Mutating a nanobody against a bacterial response regulator

The target is a bacterial response regulator, or possibly one domain of it: MKPVILVIDDQKDERKLVRLLLRQYDCELVEASGAREGLEAARKRSPRLILIDHNMPGMSGYDAVFEMRQDALLRNTPVIMLTSRKFDPGFKEYMGMQGVSFLAKPVQAGTLVSTLTGLIGPLAKARPAGAPPAVPAAG

The starting nanobody, numbered sequentially along its chain, is: QVQLVESGGGLVQPGGSLRLSCAASRSIFGSLFNGWYRQAPGKERESVASHGGNFRPLYADSVKGRFTISRDNAKNTVYLQMNSLKPEDTAVYYCTTFDPRGDRTSWGQGTQVTVSS

Predicted complex (target, then binder):
Amino acid sequence: MKPVILVIDDQKDERKLVRLLLRQYDCELVEASGAREGLEAARKRSPRLILIDHNMPGMSGYDAVFEMRQDALLRNTPVIMLTSRKFDPGFKEYMGMQGVSFLAKPVQAGTLVSTLTGLIGPLAKARPAGAPPAVPAAG
Amino acid sequence: QVQLVESGGGLVQPGGSLRLSCAASRSIFGSLFNGWYRQAPGKERESVASHGGNFRPLYADSVKGRFTISRDNAKNTVYLQMNSLKPEDTAVYYCTTFDPRGDRTSWGQGTQVTVSS
């Protein structure tokens, strides 16, 4: 069963970027356009990892993660917070110990994949029909 | 924007206890991040304790089991209970609050803790 990855971002171009960056991997990408929709999707799909934008209307990405950590289904789910903001290094370290990593926007493939690999292990590459068995990617 | 005032510092003998308070000019709870830092003369400022509400408290290894961060929402106050104090705990202690939805860390002016026989 291939891993489910959830991306939560109110901007469709940002979700499309994540989809393009992950298309070479054997994973199922679930998309949500806001924090509430994302929380509902997370509870239903039990994603192995959540990518979430911080700056969203209504409920911020931080507020969504705060709620996830109160939810028994989601309290241990790894999170990557996507943001162009700089946060205090002590706060980032604290959140890292809580299973929340930060990546700067714009999201770059190398950084995304290495961060994902560190949190959930390497993703298998997607195989074209009739291709030789895949060799695991270096993380 | 938010004003923080520390109190409760002073001179104490080794093995003693102090309770630091950090009073805020407005609510600093819910999903806000609260912390205590300390700086000894000639040393870099270091994190002592952190609390983000639904997240678990985090403590520096040097204070685990001796210090406890807590919050009183009704009084807009963060506390640091310091037990079994050692001379190495001598420092100026600062409280902080950070709103991850905004962008600013607020700092108090600090309170002196001196542990000496």

Every structure here, like every gain, loss or lack of change in binding, is a computational estimate and not a measurement.

What happens if the binder's CDR3 trades an acid for an aromatic ring, with D99F? The mutant scores below the starting design, which remains the incumbent, the best design so far. Neither can be placed reliably on the target, so contacts offer no explanation.

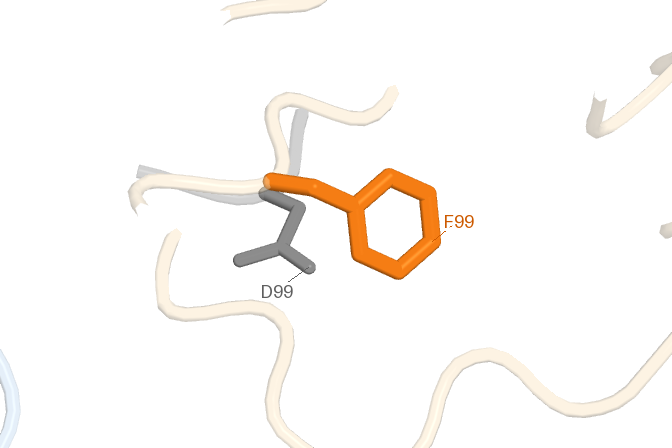
D99F is shown with no target residue near enough to draw; close-ups have the old side chain in gray, the new in orange and target residues in blue. Each close-up shows one of several predicted models, with close polar atoms joined by dashes; the text follows the consensus of the predictions, so the two can differ.

How about R56L, which replaces a positive charge in CDR2 with a hydrophobic side chain? It is predicted to diminish binding and is dropped. The binder's position on the target is still uncertain, and so is the cause.

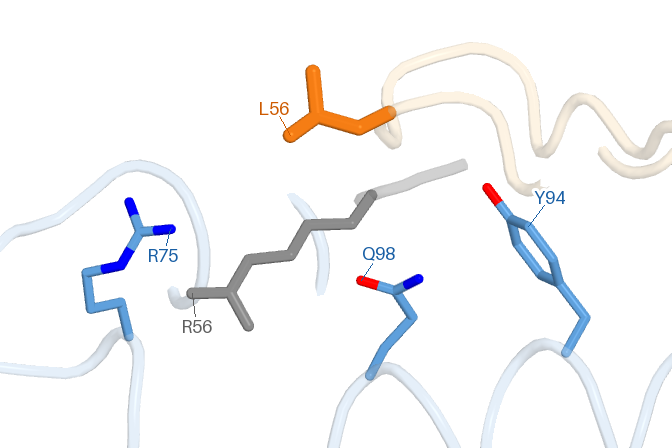
R56L is shown with target residues R75, Y94 and Q98.

What does F33L, a swap of ring for branched chain in CDR1, do? This mutant ranks higher and becomes the incumbent. The binder now adopts a well-defined position, with its L33 against the target's Y94. Leucine may fit beside that ring where the larger phenylalanine could not, though there are no dependable earlier contacts to compare.

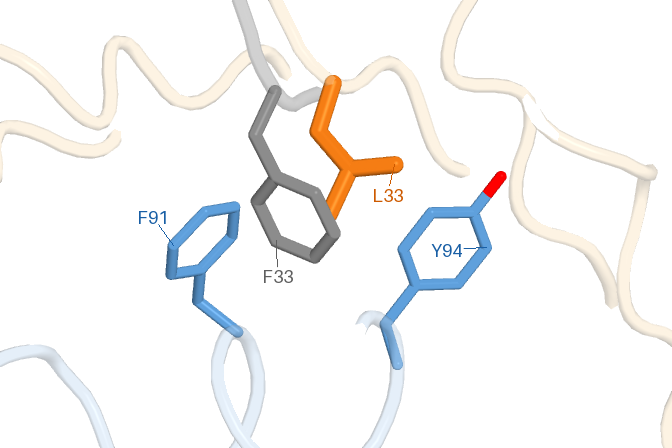
F33L is shown with target residues F91 and Y94.

Does a single added hydroxyl in CDR3, F98Y, matter? It is predicted to boost binding greatly, and is carried forward with L33. The old phenylalanine rests on the target's F91. Tyrosine keeps that contact, lies against the target's D88 and hydrogen-bonds to its backbone, while the binder's P100 gains contact with the target's F87. The hydroxyl probably anchors the loop by adding a directional bond without sacrificing aromatic packing.

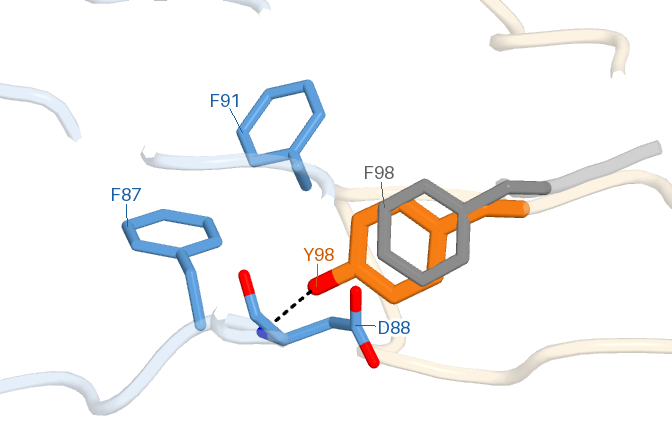
F98Y is shown with target residues F87, D88 and F91.

What if a CDR2 glycine acquires a side chain, through G52L? The mutant is predicted to bind worse, so glycine stays. Both residues make a backbone hydrogen bond to the target's Y94, and leucine adds packing against F66, Y94 and M95. But the binder's S31 loses its hydrogen bond to the target's D63, and the binder's N54 loses both its bond and its packing with F66. The added bulk seems to cost its neighbours more than it contributes.

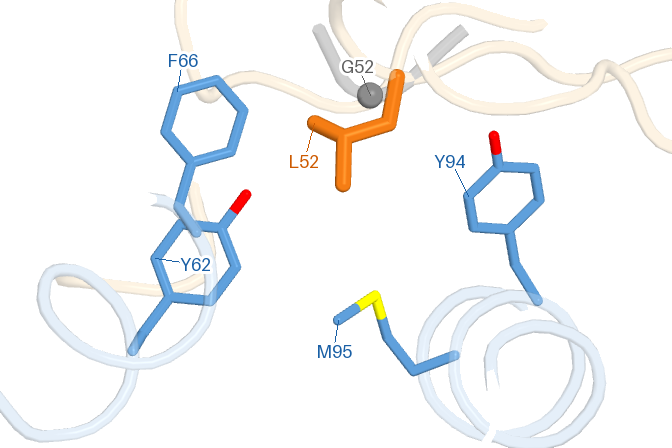
G52L is shown with target residues Y62, F66, Y94 and M95.

And if G52L comes with P100V in CDR3? The pair scores below the incumbent and is set aside. Leucine keeps the backbone bond and now touches the target's Y62 and Y94, while valine reproduces proline's contacts. The binder gains a hydrogen bond from N54 to the target's Q70 and a salt bridge from D103 to the target's R85, but its S31 lets go of the target's Y62 and D63. Disturbing S31 may again be the cost, although the two mutations' shares are unclear.

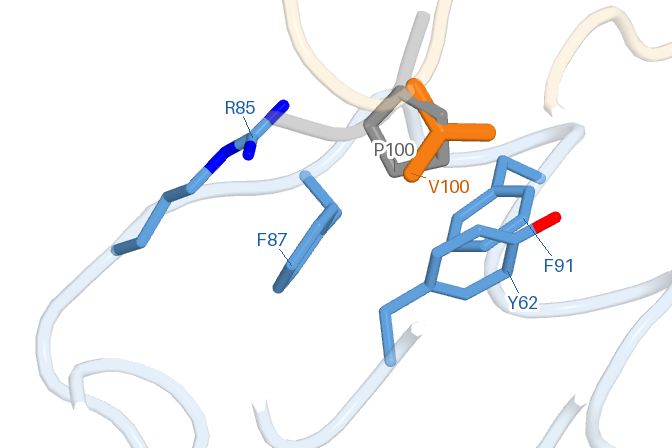
P100V is shown with target residues Y62, R85, F87 and F91.

What comes of removing two charges, with R56I in CDR2 and D103Q in CDR3? Together they are expected to reduce affinity sharply, and neither is kept. Isoleucine preserves the backbone bonds to the target's Y94 and Q98 but cannot replace arginine's hydrogen bond to N76. At position 103, a bond to the backbone of the target's D88 gives way to one with the K86 backbone and packing against F87. The binder's P100 also loses its backbone bond to the target's R85. The drop cannot be assigned to any one of these changes.

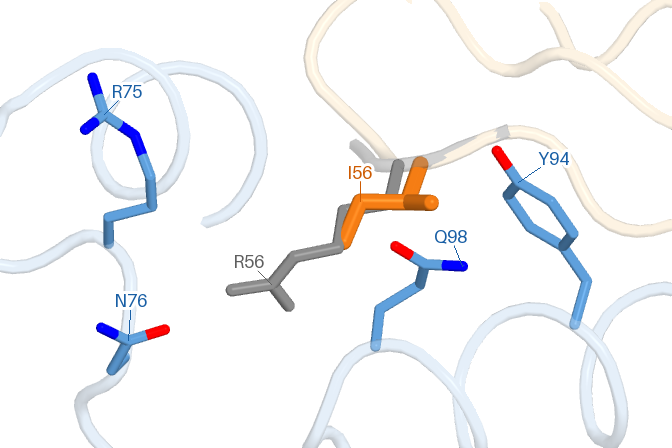
R56I is shown with target residues R75, N76, Y94 and Q98.

How does P100V fare alone? It ranks lower, and proline stays. Either residue nestles against the target's Y62, F87 and F91 and bonds through its backbone to R85, so the local contacts do not explain the result. Elsewhere, the binder's R56 loses its bond to the target's N76. One possibility is that proline's rigid ring helps hold CDR3 in shape.

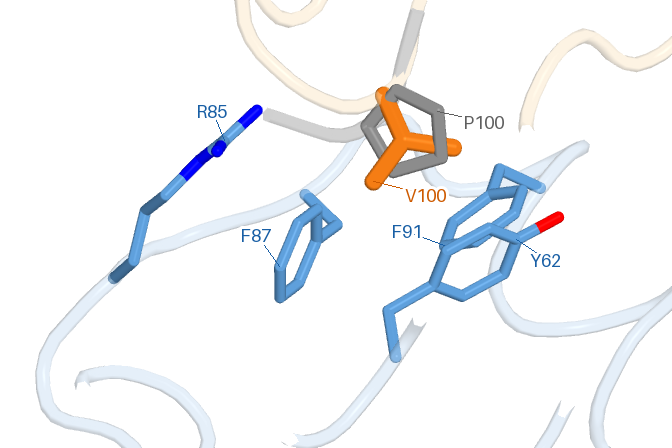
P100V is shown with target residues Y62, R85, F87 and F91.

What does a phenylalanine-to-leucine swap do in CDR2, as F55L? This mutant is predicted to bind far worse and is discarded. The ring spans a broad helical patch of the target made of Y62, V65, F66, R69, Y94, M95 and Q98. Leucine no longer reaches Y62, V65 or M95, and the binder's N54 comes away from F66 and R69. A new contact between the binder's L58 and the target's E93 does not compensate. The patch appears to need the reach of a large, flat side chain.

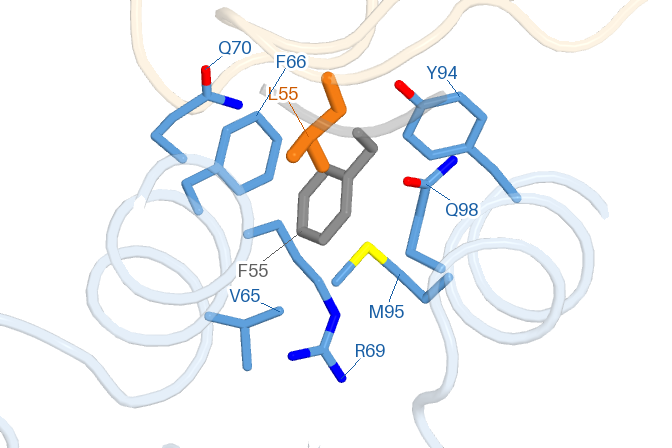
F55L is shown with target residues V65, F66, R69, Q70, Y94, M95 and Q98.

Suppose CDR3 takes both Y98F and P100L: what follows? The mutant scores far below the incumbent, which stands. It has no reliable placement, so neither tyrosine's bond to the target's D88 nor proline's packing among the target's aromatic rings has a clear counterpart. Y98F undoes an earlier large gain and probably accounts for part of the fall; the effect of P100L alone is unknown.

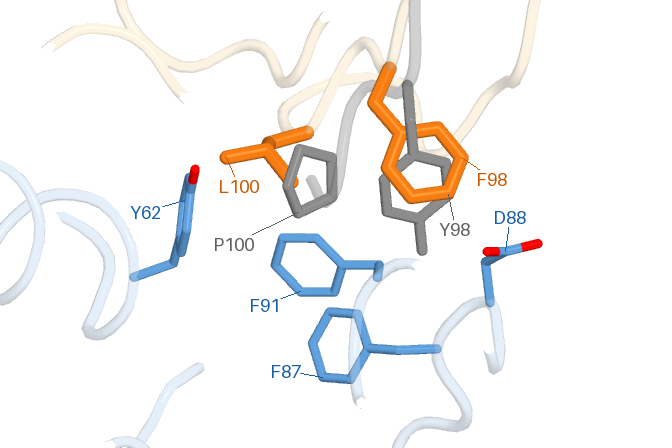
Y98F and P100L are laid onto the earlier design's pose, with target residues Y62, F87, D88 and F91.

What about two tyrosines in CDR2, G52Y and R56Y? They are predicted to diminish binding greatly and are both dropped. In the incumbent, both positions make backbone bonds to the target's Y94, and R56 also bonds to the target's Q98 and N76. The mutant's docking is too uncertain to read. Crowding at position 52 would agree with the leucine result, but either tyrosine could contribute.

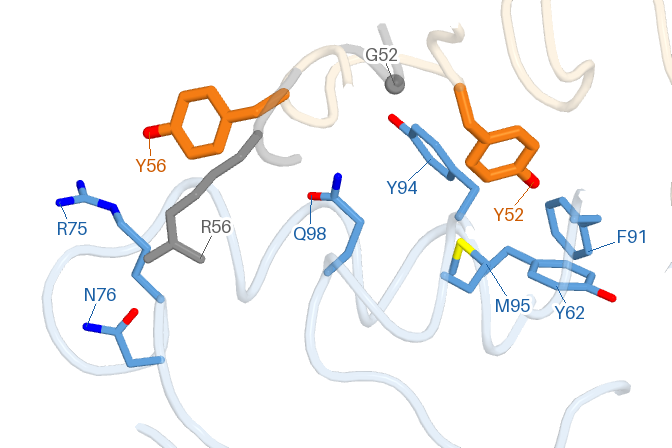
G52Y and R56Y are shown with target residues Y62, R75, N76, F91, Y94, M95 and Q98.

What happens when F55G removes that position's side chain entirely? The mutant ranks far lower, so phenylalanine remains. Its broad packing shrinks to a faint brush with the target's Y94 and Q98. The binder's S50 and R56 also lose contact with the target's Y94 and N76, respectively, though its L58 again reaches E93. Taken with F55L, this suggests that the ring is a central hydrophobic anchor.

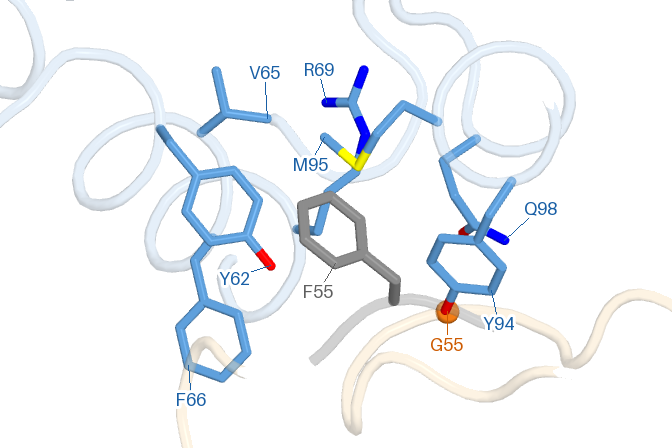
F55G is shown with target residues Y62, V65, F66, R69, Y94, M95 and Q98.

How does CDR2 respond to the aromatic pair N54W and L58F? Affinity is expected to be much reduced, and the incumbent holds. Asparagine bonds to the backbone of the target's F66 and lies against F66, R69 and Q70. Tryptophan gains a bond to Q70 but gives up the backbone bond and R69. Phenylalanine at 58 touches the target's Y94 and M97 just as leucine does, and the binder's R56 loses its bond to N76. The contacts point toward position 54, without isolating it.

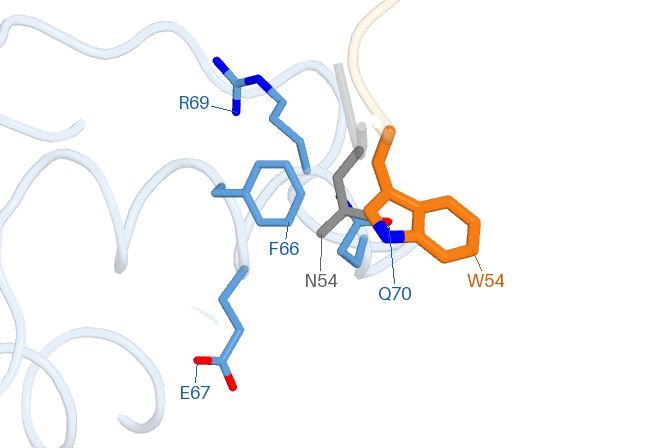
N54W is shown with target residues F66, E67, R69 and Q70.

And going smaller at that position, with N54G alone? This scores far below the incumbent too, and is not retained. Glycine only grazes the target's F66, R69 and Q70, and the bond to the F66 backbone disappears, as does that from the binder's R56 to N76. Asparagine probably suits this site because its compact amide can both pack against the helix and bond to its backbone.

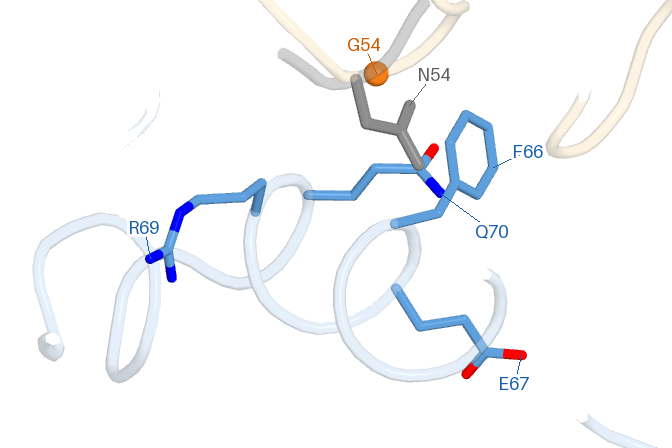
N54G is shown with target residues F66, E67, R69 and Q70.

What does a polar ring do in place of the CDR2 glycine, as G52H? The mutant is predicted to bind much worse, and glycine is kept. Histidine retains the backbone bond to the target's Y94, adds a hydrogen bond to Y62 and presses against F66 and Y94. Meanwhile, the binder's S31 loses contact with F66 and its F55 with Y62. As with leucine, the new side chain seems to intrude on space that its neighbours already use.

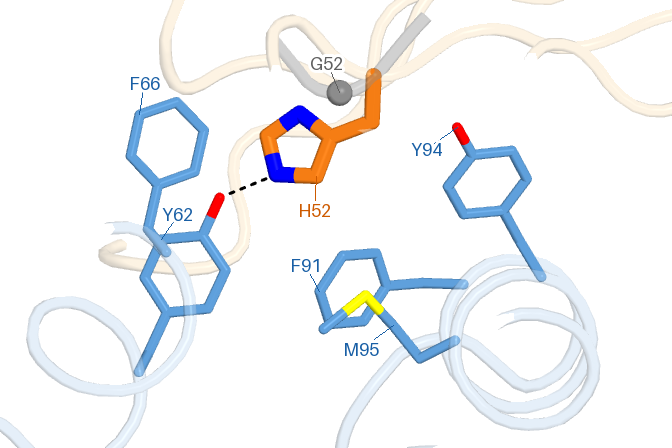
G52H is shown with target residues Y62, F66, F91, Y94 and M95.

Where does the CDR2 combination of S50A and G52D land? It ranks far lower and is left behind. In the incumbent, serine rests on the target's Y94 and glycine's backbone bonds to it, whereas the mutant has no trustworthy binding position. Burying a charge in this tight aromatic spot would plausibly be costly, but losing the serine hydroxyl may also matter.

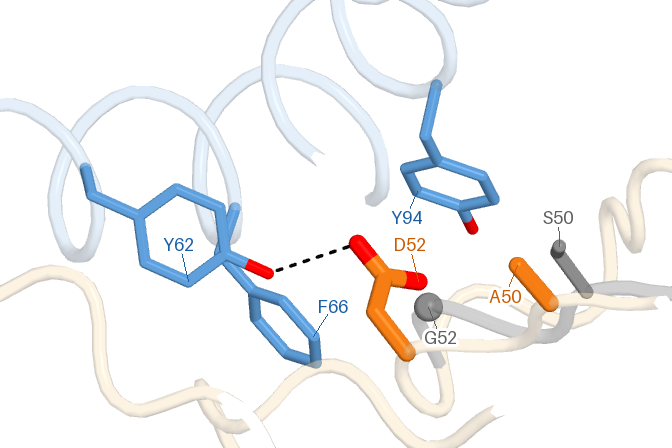
S50A and G52D are shown with target residues Y62, F66 and Y94.

What do two conservative CDR3 mutations, D103N and T105S, bring? They are expected to enhance affinity, and this mutant becomes the incumbent. Aspartate's hydrogen bond to the backbone of the target's D88 is lost, with asparagine only skimming K86, F87 and D88. Position 105 has no lasting target contact before or after, and the binder's P100 loses its backbone bond to the target's R85. These contacts do not explain the gain. Removing a negative charge near D88 might help, but neither mutation is tested alone.

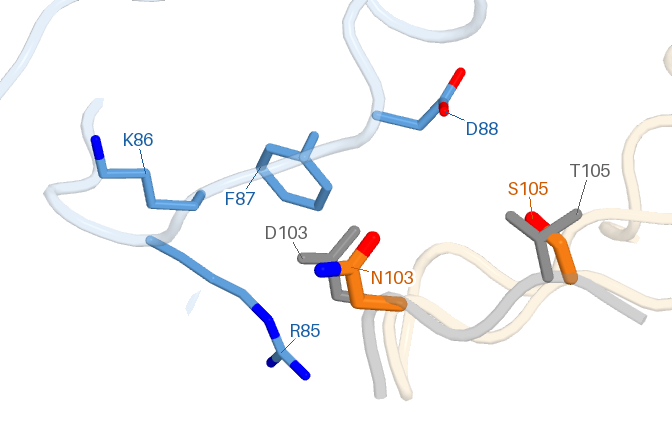
D103N and T105S are shown with target residues R85, K86, F87 and D88.

How does G52L behave in this new background? It scores below the incumbent and is dropped. Leucine again keeps the backbone bond and adds packing against the target's F66, Y94 and M95, and the binder's R101 gains contact with the target's Y62. Yet the binder's S31 once more loses its bond to D63, and its N54 loses hold of F66, which supports the idea of crowding.

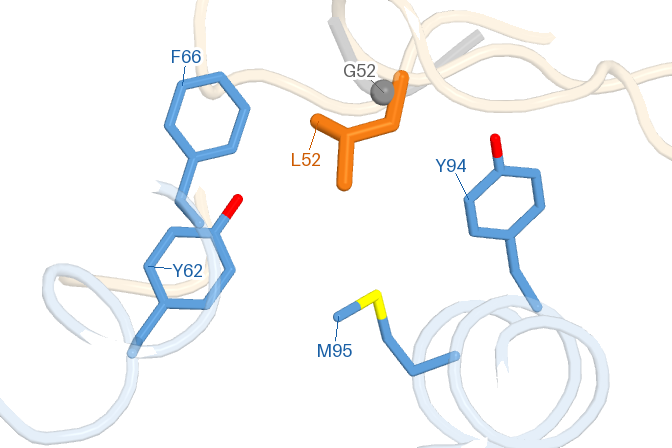
G52L is shown with target residues Y62, F66, Y94 and M95.

The best design overall carries F33L, F98Y, D103N and T105S. It ranks far higher than the start and has a confidently predicted interface.

Its sequence is: QVQLVESGGGLVQPGGSLRLSCAASRSIFGSLLNGWYRQAPGKERESVASHGGNFRPLYADSVKGRFTISRDNAKNTVYLQMNSLKPEDTAVYYCTTYDPRGNRSSWGQGTQVTVSS

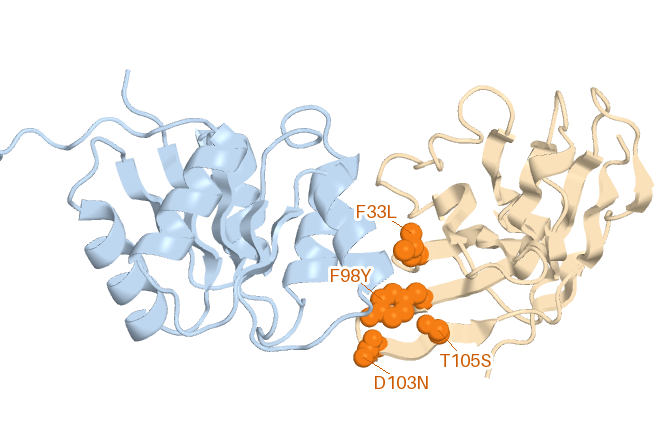
The whole final complex shows the target in pale blue and the binder in pale orange, with side chains that differ from the start as orange spheres.

So what does this target want from a binder? The predictions favor covering its aromatic surface of Y62, F66, F87, F91 and Y94 with well-fitted side chains, secured by hydrogen bonds. In the binder's CDR2, that means phenylalanine at 55 to span the helical patch, asparagine at 54 to reach the target's F66 backbone, and glycine at 52 to leave room. The binder's S50 and L58 lie against the target's Y94, while its R56 bonds to the target's Y94, M97 and Q98.

In CDR1, the predictions favor leucine over phenylalanine at 33, with S31 free to meet the target's Y62 and D63. In CDR3, they favor tyrosine at 98 for its bond to the target's D88 backbone, proline at 100 among the aromatic rings, and N103 with S105 as a pair. The binder's R101 forms a modelled salt bridge with the target's D63, though no mutation tests it.

The changes to avoid are shrinking positions 54 or 55, removing the hydroxyl at 98, replacing the proline at 100 and adding bulk at 52. At that last position, extra contacts repeatedly come at the expense of existing ones, and predicted binding falls.